Q: The target is a NIPSNAP domain-containing protein from Actinomycetota.

Target sequence: MSYLYVTALTATNVDGFAEAGATWAQDHYRALGARTTTGSQVIMGGEMAGTILVAFEYETVDAAMAGQQAFYSDQALVQLMQDHTVQISRRSLMRIQAEFGERNGGFSSVLYLSSAPIDDASAQANFATNWGHIQDGAHGMTTLANVAAGPAPFTHTVVTWTDSLDQLMAASVKNMADPEVQKIMTDWNVNLLGRTLARRLF

Starting minibinder: SRFDFDSESLSNPQLRNQLRNFQNFFDLQGFDDEESDRIFEDNVREFLEEYGELGEDSEPDLSSLFLETYEKMQESRRRR

Predicted complex (target, then binder):
Amino acid sequence: MSYLYVTALTATNVDGFAEAGATWAQDHYRALGARTTTGSQVIMGGEMAGTILVAFEYETVDAAMAGQQAFYSDQALVQLMQDHTVQISRRSLMRIQAEFGERNGGFSSVLYLSSAPIDDASAQANFATNWGHIQDGAHGMTTLANVAAGPAPFTHTVVTWTDSLDQLMAASVKNMADPEVQKIMTDWNVNLLGRTLARRLF
Amino acid sequence: SRFDFDSESLSNPQLRNQLRNFQNFFDLQGFDDEESDRIFEDNVREFLEEYGELGEDSEPDLSSLFLETYEKMQESRRRR
């Protein structure tokens, strides 16, 4: 079971920040204990538009805490933040509750939702039903449960990875039309709260 | 204006929740303009009238409501 430490930030010269993230910075993040590091820029999402989301994957919560602490001792990463005037507005810890396919594609969608408390086995089975439809328009789907996100109005986020947002949205329509999905949403009191659409930076 | 599920006096909380999720889903697909709101509202009101006329053992066809509403919203967008 893995955790995502997600930072919301702004940066100048986004293309330069993205190039560093896609190349040399990856070795530094891995040395600090991150299994994977991905970056995306929200393009459409209301007040979130322009925000860069960097997600660091860690095996444990202690590893995430240690990695966050050690980040500021890495002079190359500190310099990168200074060079791009990075301002971090939010830090959250999420748990990967279910994952399907691969985290591939030039775009992503984050769907925000709330639900009644749900055990992992039930959530994984429910999201597998959703993946049966979503896979027609996405390469992967990563479902995240809040661990430490403050007093957030949502309990989960669903990240979908795609090369076509139109195909993803068409797959989402098929998913919502399925009576089994509708029953899941009723049974677990699921509420759809919002969405952001992003371009992949690294 | 958005459909007011509380003022429509829906007594079935599961049905109310699912209709609200349909509306929120259409908003998330970008159908958040006044014409889309009217299409949703008209279709839901017609559905609720038909649902009230069904026998107590009948199941409402929410999938048909959803798909018909989606098709009408799509057609309206193409004509604009």
């Amino acid at each position: 079971m893995s955790y995502l430490y997600v930072t919301a930030l702004t940066a100048t010269n986004v293309d330069g920040f993205a190039e560093a993230g896609a190349t040399w910075a990856q070795d530094h993040y891995r040395a600090l204990g991150a299994r994977t590091t991905t970056g995306s820029q929200v393009i459409m999402g209301g007040e979130m538009a322009g925000t860069i989301l960097v997600a660091f994957e860690y095996e444990t919560v202690d590893a995430a805490m240690a990695g966050q602490q050690a980040f500021y001792s890495d002079q190359a990463l500190v310099q990168l933040m200074q060079d791009h005037t990075v301002q971090i507005s939010r830090r959250s810890l999420m748990r990967i509750q279910a994952e399907f396919g691969e985290r591939n594609g030039g775009f992503s969608s984050v769907l925000y939702l709330s639900s009644a408390p749900i055990d992992d086995a039930s959530a994984q089975a429910n999201f597998a039903t959703n993946w049966g439809h979503i896979q027609d328009g996405a390469h992967g789907m990563t479902t995240l449960a809040n661990v430490a996100a403050g007093p957030a109005p949502f309990t989960h986020t669903v990240v979908t990875w795609t090369d076509s947002l139109d195909q993803l949205m068409a797959a989402s329509v098929k998913n919502m039309a399925d009576p089994e999905v509708q029953k899941i949403m009723t049974d677990w009191n699921v509420n759809l709260l919002g969405r952001t659409l992003a371009r992949r930076l690294f | 204006s958005r459909f007011d599920f509380d003022s429509e006096s829906l007594s079935n909380p599961q049905l109310r929740n699912q209709l609200r999720n349909f509306q929120n889903f259409f908003d998330l697909q970008g159908f958040d303009d006044e014409e889309s709101d009217r299409i949703f509202e008209d279709n839901v009101r017609e559905f609720l009238e038909e649902y009230g006329e069904l026998g107590e053992d009948s199941e409402p066809d929410l999938s048909s409501l959803f798909l018909e509403t989606y098709e009408k919203m799509q057609e309206s967008r193409r004509r604009r």

A: All structures and effects on binding here are computed predictions, plausible but unmeasured.

Q: Does L62F+Y70T make this minibinder a weaker binder of the target?

A: Yes, it is predicted to be weaker. On the binder's third helix, Tyr70 rests against target Val173, which the shorter threonine hardly reaches. Position 62 only grazes target Gln182, as leucine or phenylalanine. Lost packing at 70 is a plausible cause, though the two substitutions are not separated.

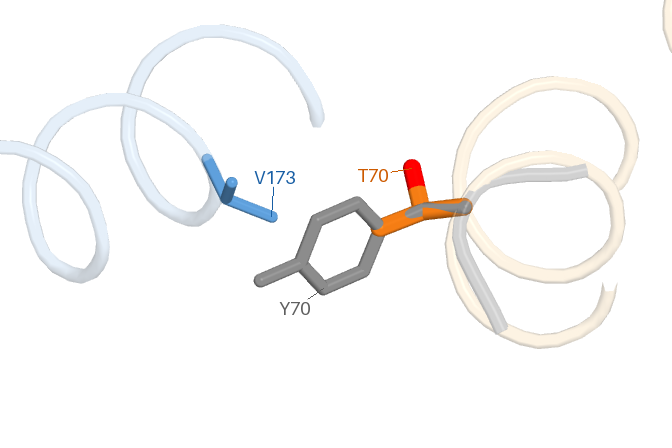
Y70T beside target Val173, with the old side chain gray, the new one orange and the target blue. Throughout, dashed lines are the polar contacts of just the one model drawn; the description keeps to bonds found in a majority of the models.

Q: Is N21D+L28N harmful or helpful to the complex?

A: Very harmful, by prediction. On the binder's first helix, Asn21 lies against target Met185 and hydrogen-bonds to the backbone of Val190 and Leu192, while Leu28 covers target Gly194 and Arg195. The variant cannot be placed reliably, so its contacts are unknown. Aspartate lacks asparagine's side-chain hydrogen-bond donor, and position 28 turns polar; either could contribute.

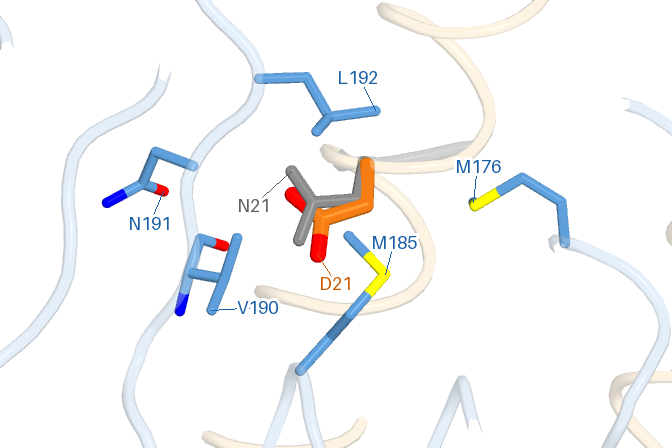
N21D, laid onto the parent's pose, near target Met176, Met185, Val190, Asn191 and Leu192.

Q: Would L28M hurt how the binder sticks?

A: No, it is expected to help, and this design becomes the parent. Met28 keeps leucine's contacts with target Gly194 and Arg195 and also reaches Leu111 and Leu192. Its longer, flexible side chain probably fits these nonpolar strand residues better. Elsewhere, binder Asn17 gains a hydrogen bond to target Asn191 and binder Asn21 settles against target Leu192, while binder Gln18 leaves target Gln182.

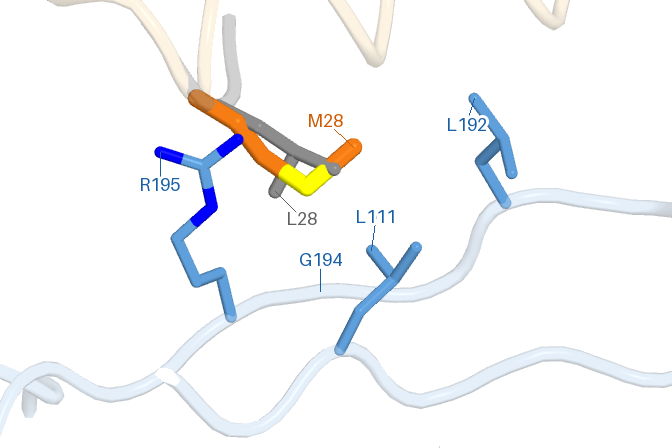
L28M with target Leu111, Leu192, Gly194 and Arg195.

Q: Is the interaction likely to be reinforced by S63T+Y70Q?

A: No, it is predicted to be badly undermined. On the third helix, Thr63 keeps serine's hydrogen bond to the backbone of target Ala177 and adds packing there, but loses the bond to Gln182. Gln70 still meets target Val173, though a polar amide may suit valine less than a ring does. Binder Gln29 also loses its bond to the backbone of target Met169. Neither substitution can be blamed alone.

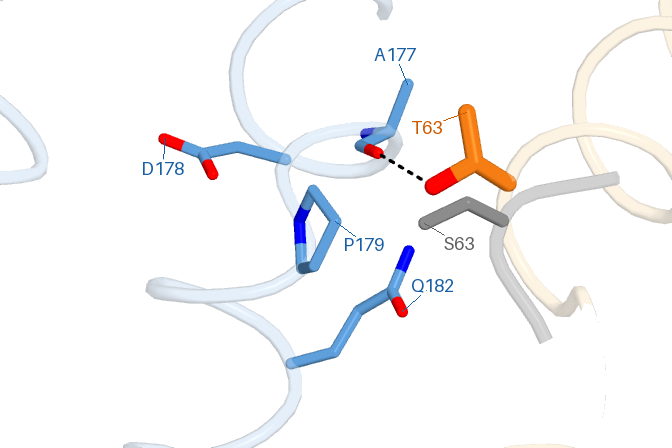
S63T with target Ala177, Asp178, Pro179 and Gln182.

Q: Does F22W+F66M weaken binding?

A: Yes, modelled binding is weaker. On the first helix, Trp22 keeps phenylalanine's contact with target Met176 but trades Gln182 for Ala177. On the third, Phe66 covers target Val173, Met176 and Ala177, whereas Met66 finds no lasting contact. Uncovering that nonpolar patch may be the cost, although the bulkier tryptophan could also matter.

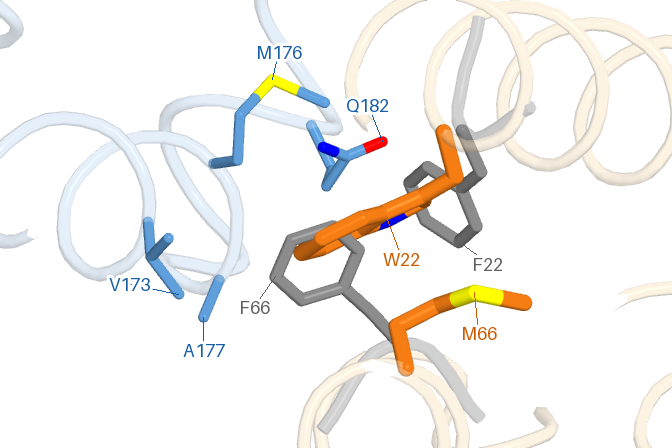
F22W+F66M with target Val173, Met176, Ala177 and Gln182.

Q: Does Q14N harm or help the complex?

A: Neither; the prediction is roughly neutral, and the parent stays. Both amides lean on target Thr186 from the first helix, so the shorter one seems sufficient. Binder Asn17 loses its hydrogen bond to target Asn191 at no evident cost.

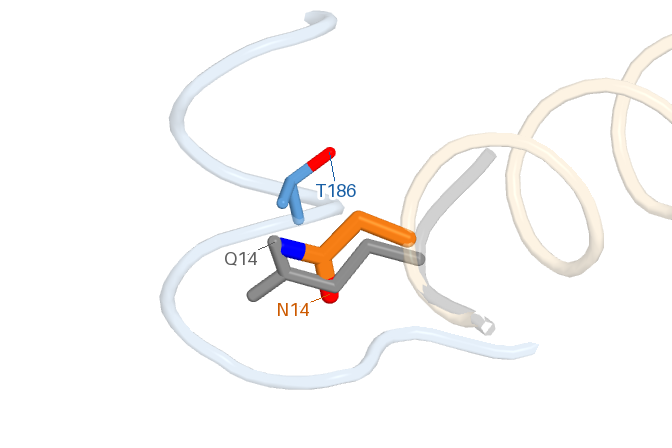
Q14N beside target Thr186.

Q: Would N12D hurt the binder's hold on the target?

A: No, no real effect is expected, and it is not carried forward. This binder loop position has no persistent target contact with either side chain, which probably explains why the added negative charge is tolerated.

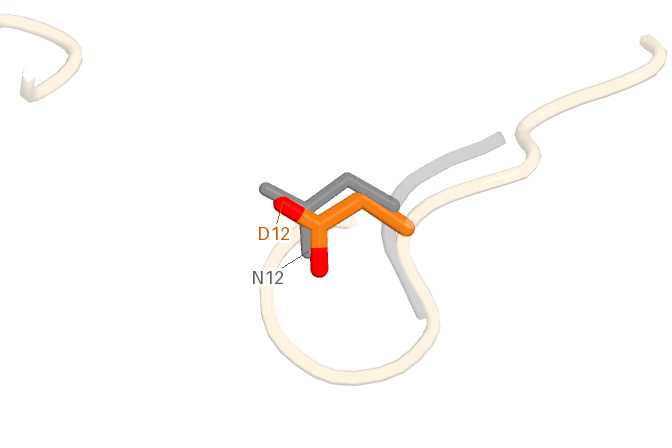
N12D, with no target residue near enough to draw.

Q: Is F66L likely to reinforce the interaction?

A: No, predicted binding is left about as is, so Phe66 stays. Leucine retains target Met176 and Ala177 while giving up Val173, and binder Phe22 slips off target Gln182. A smaller hydrophobic side chain apparently covers enough of this target helix.

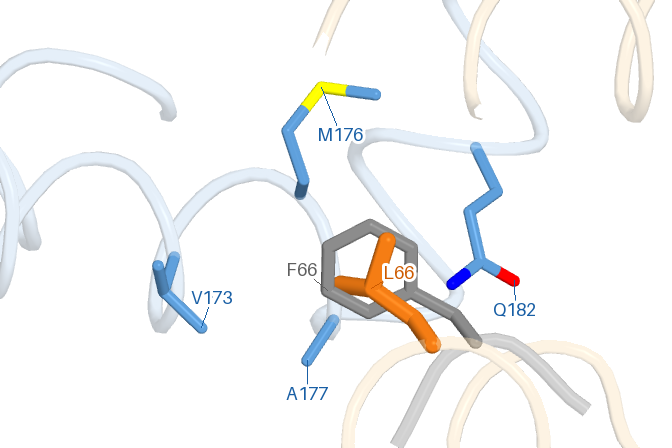
F66L with target Val173, Met176, Ala177 and Gln182.

Q: Does F25Y+L62V make it a weaker binder?

A: Yes, far weaker in the prediction. Phe25, on the first helix, nestles among target Ser172, Val173, Met176 and Leu192. Tyrosine keeps those contacts and adds hydrogen bonds to Ser172 and the Val173 backbone, but binder Gln29 loses its bond to the backbone of target Met169. Val62, like leucine, only skims target Gln182. The new bonds may not repay the cost of burying a hydroxyl, or valine may unsettle the binder's helix; this round cannot distinguish the two.

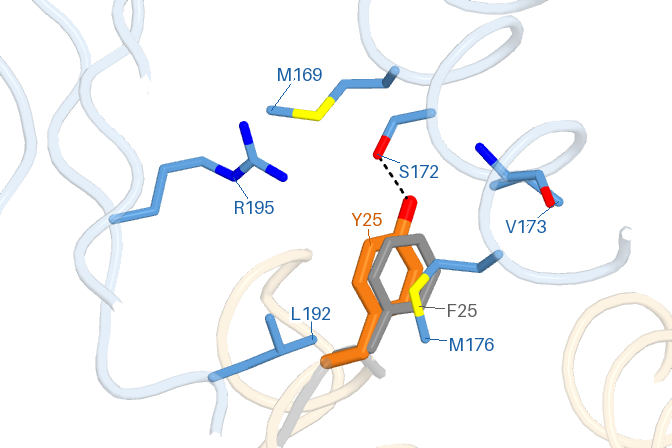
F25Y among target Met169, Ser172, Val173, Met176, Leu192 and Arg195.

Q: Is R2K harmful or helpful?

A: Neither; it is computed to be about neutral, and the parent stands. One positive side chain replaces another in a binder loop, and neither engages the target consistently.

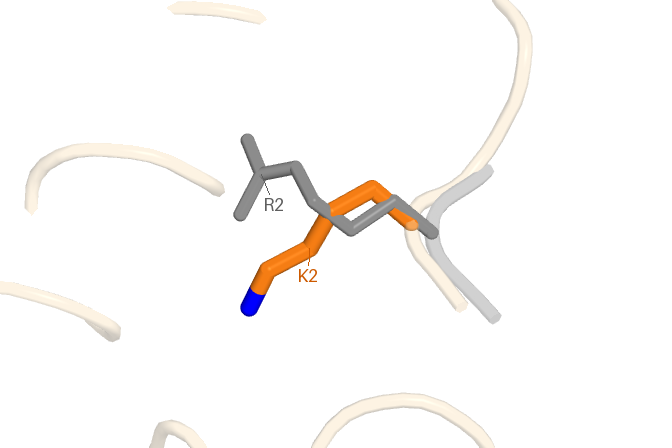
R2K, with no target residue close enough to show.

Q: Would F66Q hurt how the binder sticks?

A: Yes, it is predicted to hurt greatly. Of phenylalanine's target partners, glutamine keeps Ala177 but loses Val173 and Met176. Binder Phe22 and Phe25 also lose target Gln182 and Leu192, respectively, and gains such as a hydrogen bond from binder Gln18 to target Thr186 do not appear to compensate. Since leucine is tolerated, position 66 seems to need nonpolar packing against Met176 more than an aromatic ring.

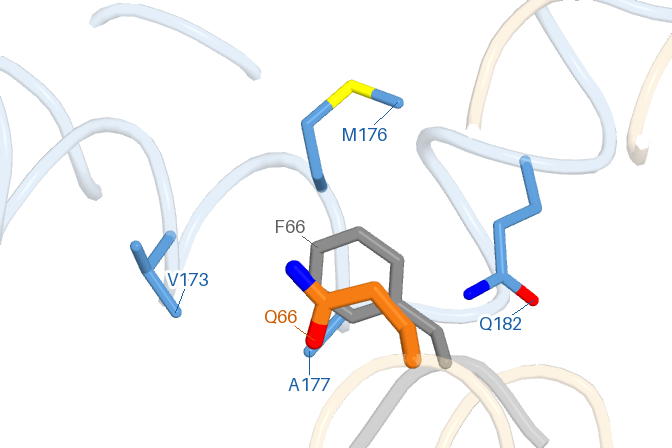
F66Q with target Val173, Met176, Ala177 and Gln182.

Q: Is the interaction likely to be strengthened by L62Q+Y70W?

A: No, it is expected to be undermined. Trp70 sits on target Val173 as tyrosine does, and Gln62 remains at the fringe of target Gln182. Binder Ser63 exchanges its hydrogen bond to target Gln182 for packing against Pro179. These contacts do not clearly explain the decline.

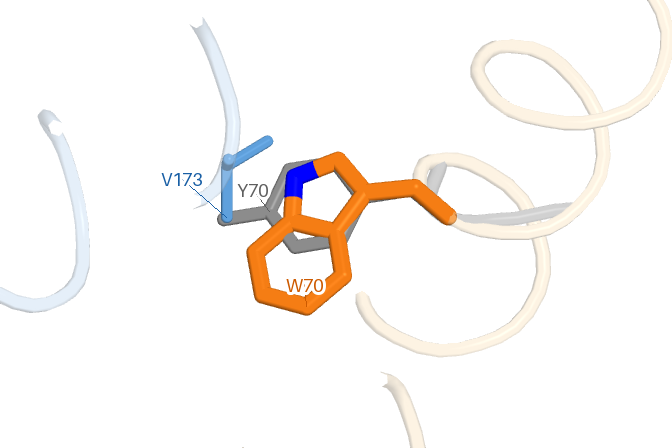
Y70W beside target Val173.

Q: Does M28F+Q29N make binding weaker?

A: No, predicted binding is essentially unchanged, and the parent is kept. Phe28 swaps target Leu111 for Leu193 while holding Leu192, Gly194 and Arg195. Its neighbor Asn29 still touches target Met169 and bonds to Arg195, but lacks glutamine's hydrogen bonds to Ser172 and the Met169 backbone. New packing of binder Phe25 and Tyr70 against Met169 may offset the losses.

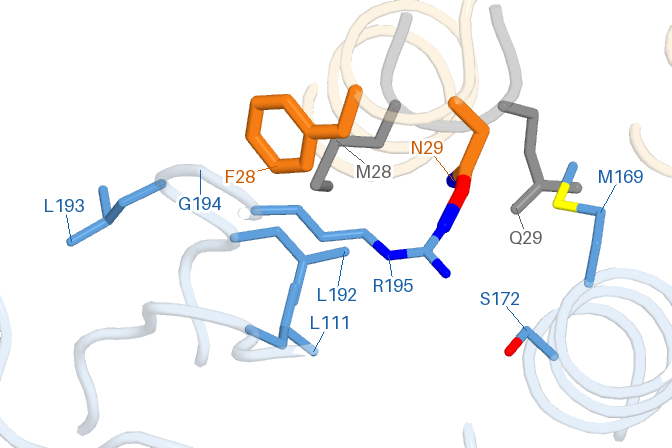
M28F+Q29N with target Leu111, Met169, Ser172 and Leu192 through Arg195.

Q: Is N17R+E41A harmful or helpful to the complex?

A: Helpful, according to the prediction, and both substitutions join the parent. On the first helix, Asn17 hydrogen-bonds to target Asn191 and the Val190 backbone. Arginine gives up the backbone bond, keeps one to Asn191 and lays its long side chain against Asn189 and Asn191. Position 41, on the second helix, has no stable target contact either way. The added packing is a plausible cause, but alanine also favors helices, so the credit cannot be assigned.

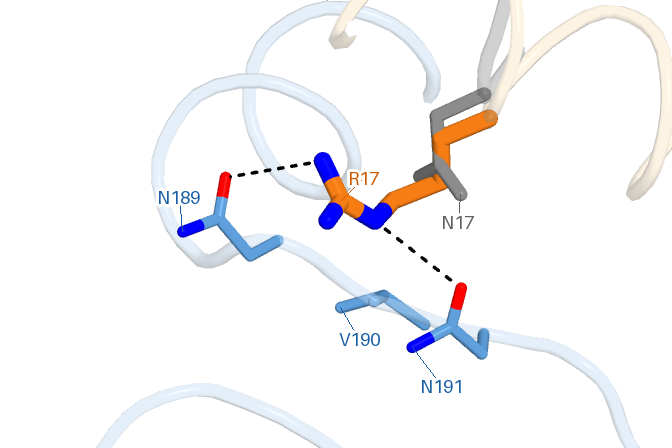
N17R with target Asn189, Val190 and Asn191.

Q: Would F25L hurt the binder's grip?

A: Yes, it is predicted to hurt, so Phe25 stays. Leucine reaches target Ser172 and Met176 but loses Val173, which binder Gln29 now touches. The site probably needs the broader phenyl ring to fill it.

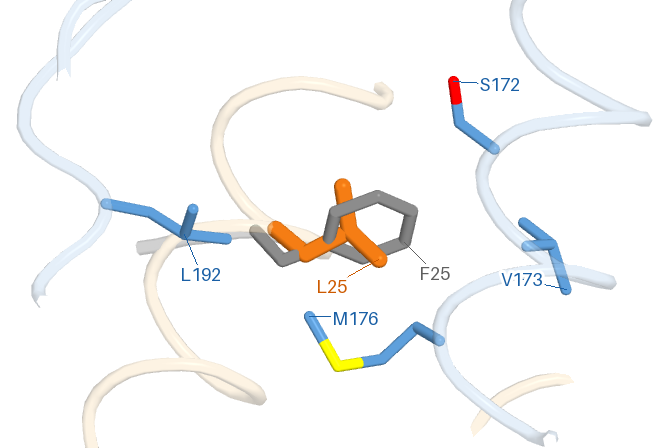
F25L with target Ser172, Val173, Met176 and Leu192.

Q: Which design comes out best?

A: The one carrying L28M+N17R+E41A. It is predicted to bind far better than the start, with a confidently modelled interface.

Final sequence: SRFDFDSESLSNPQLRRQLRNFQNFFDMQGFDDEESDRIFADNVREFLEEYGELGEDSEPDLSSLFLETYEKMQESRRRR

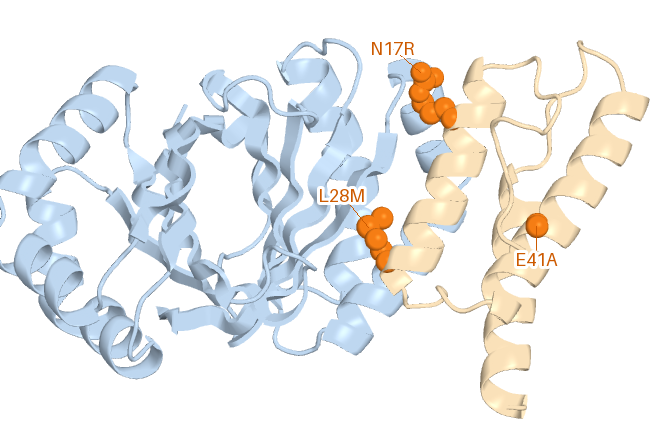
The final complex, with the target pale blue, the binder pale orange and the side chains changed by L28M+N17R+E41A as orange spheres.

Q: What does this target want from a binder?

A: The predictions favor nonpolar cover over target Val173, Met176 and Ala177, supplied by binder Phe22, Phe25, Phe66, Leu67 and Tyr70. Position 25 prefers phenylalanine to leucine, while 66 accepts either. Against the target strands around Leu111 and Leu192, methionine is favored over leucine at binder position 28.

Around that core, the favored design makes hydrogen bonds to the target backbone through Asn21, Asn24, Gln29 and Ser63, and sets Arg17, seen only together with Ala41, against target Asn189 and Asn191.

The predictions argue against glutamine at 66 and leucine at 25. They also disfavor the pairs that alter binder Asn21, Phe22, Leu62, Ser63 or Tyr70, or put tyrosine at 25, though individual blame there is uncertain. The conservative substitutions at binder positions 2, 12 and 14 make little predicted difference.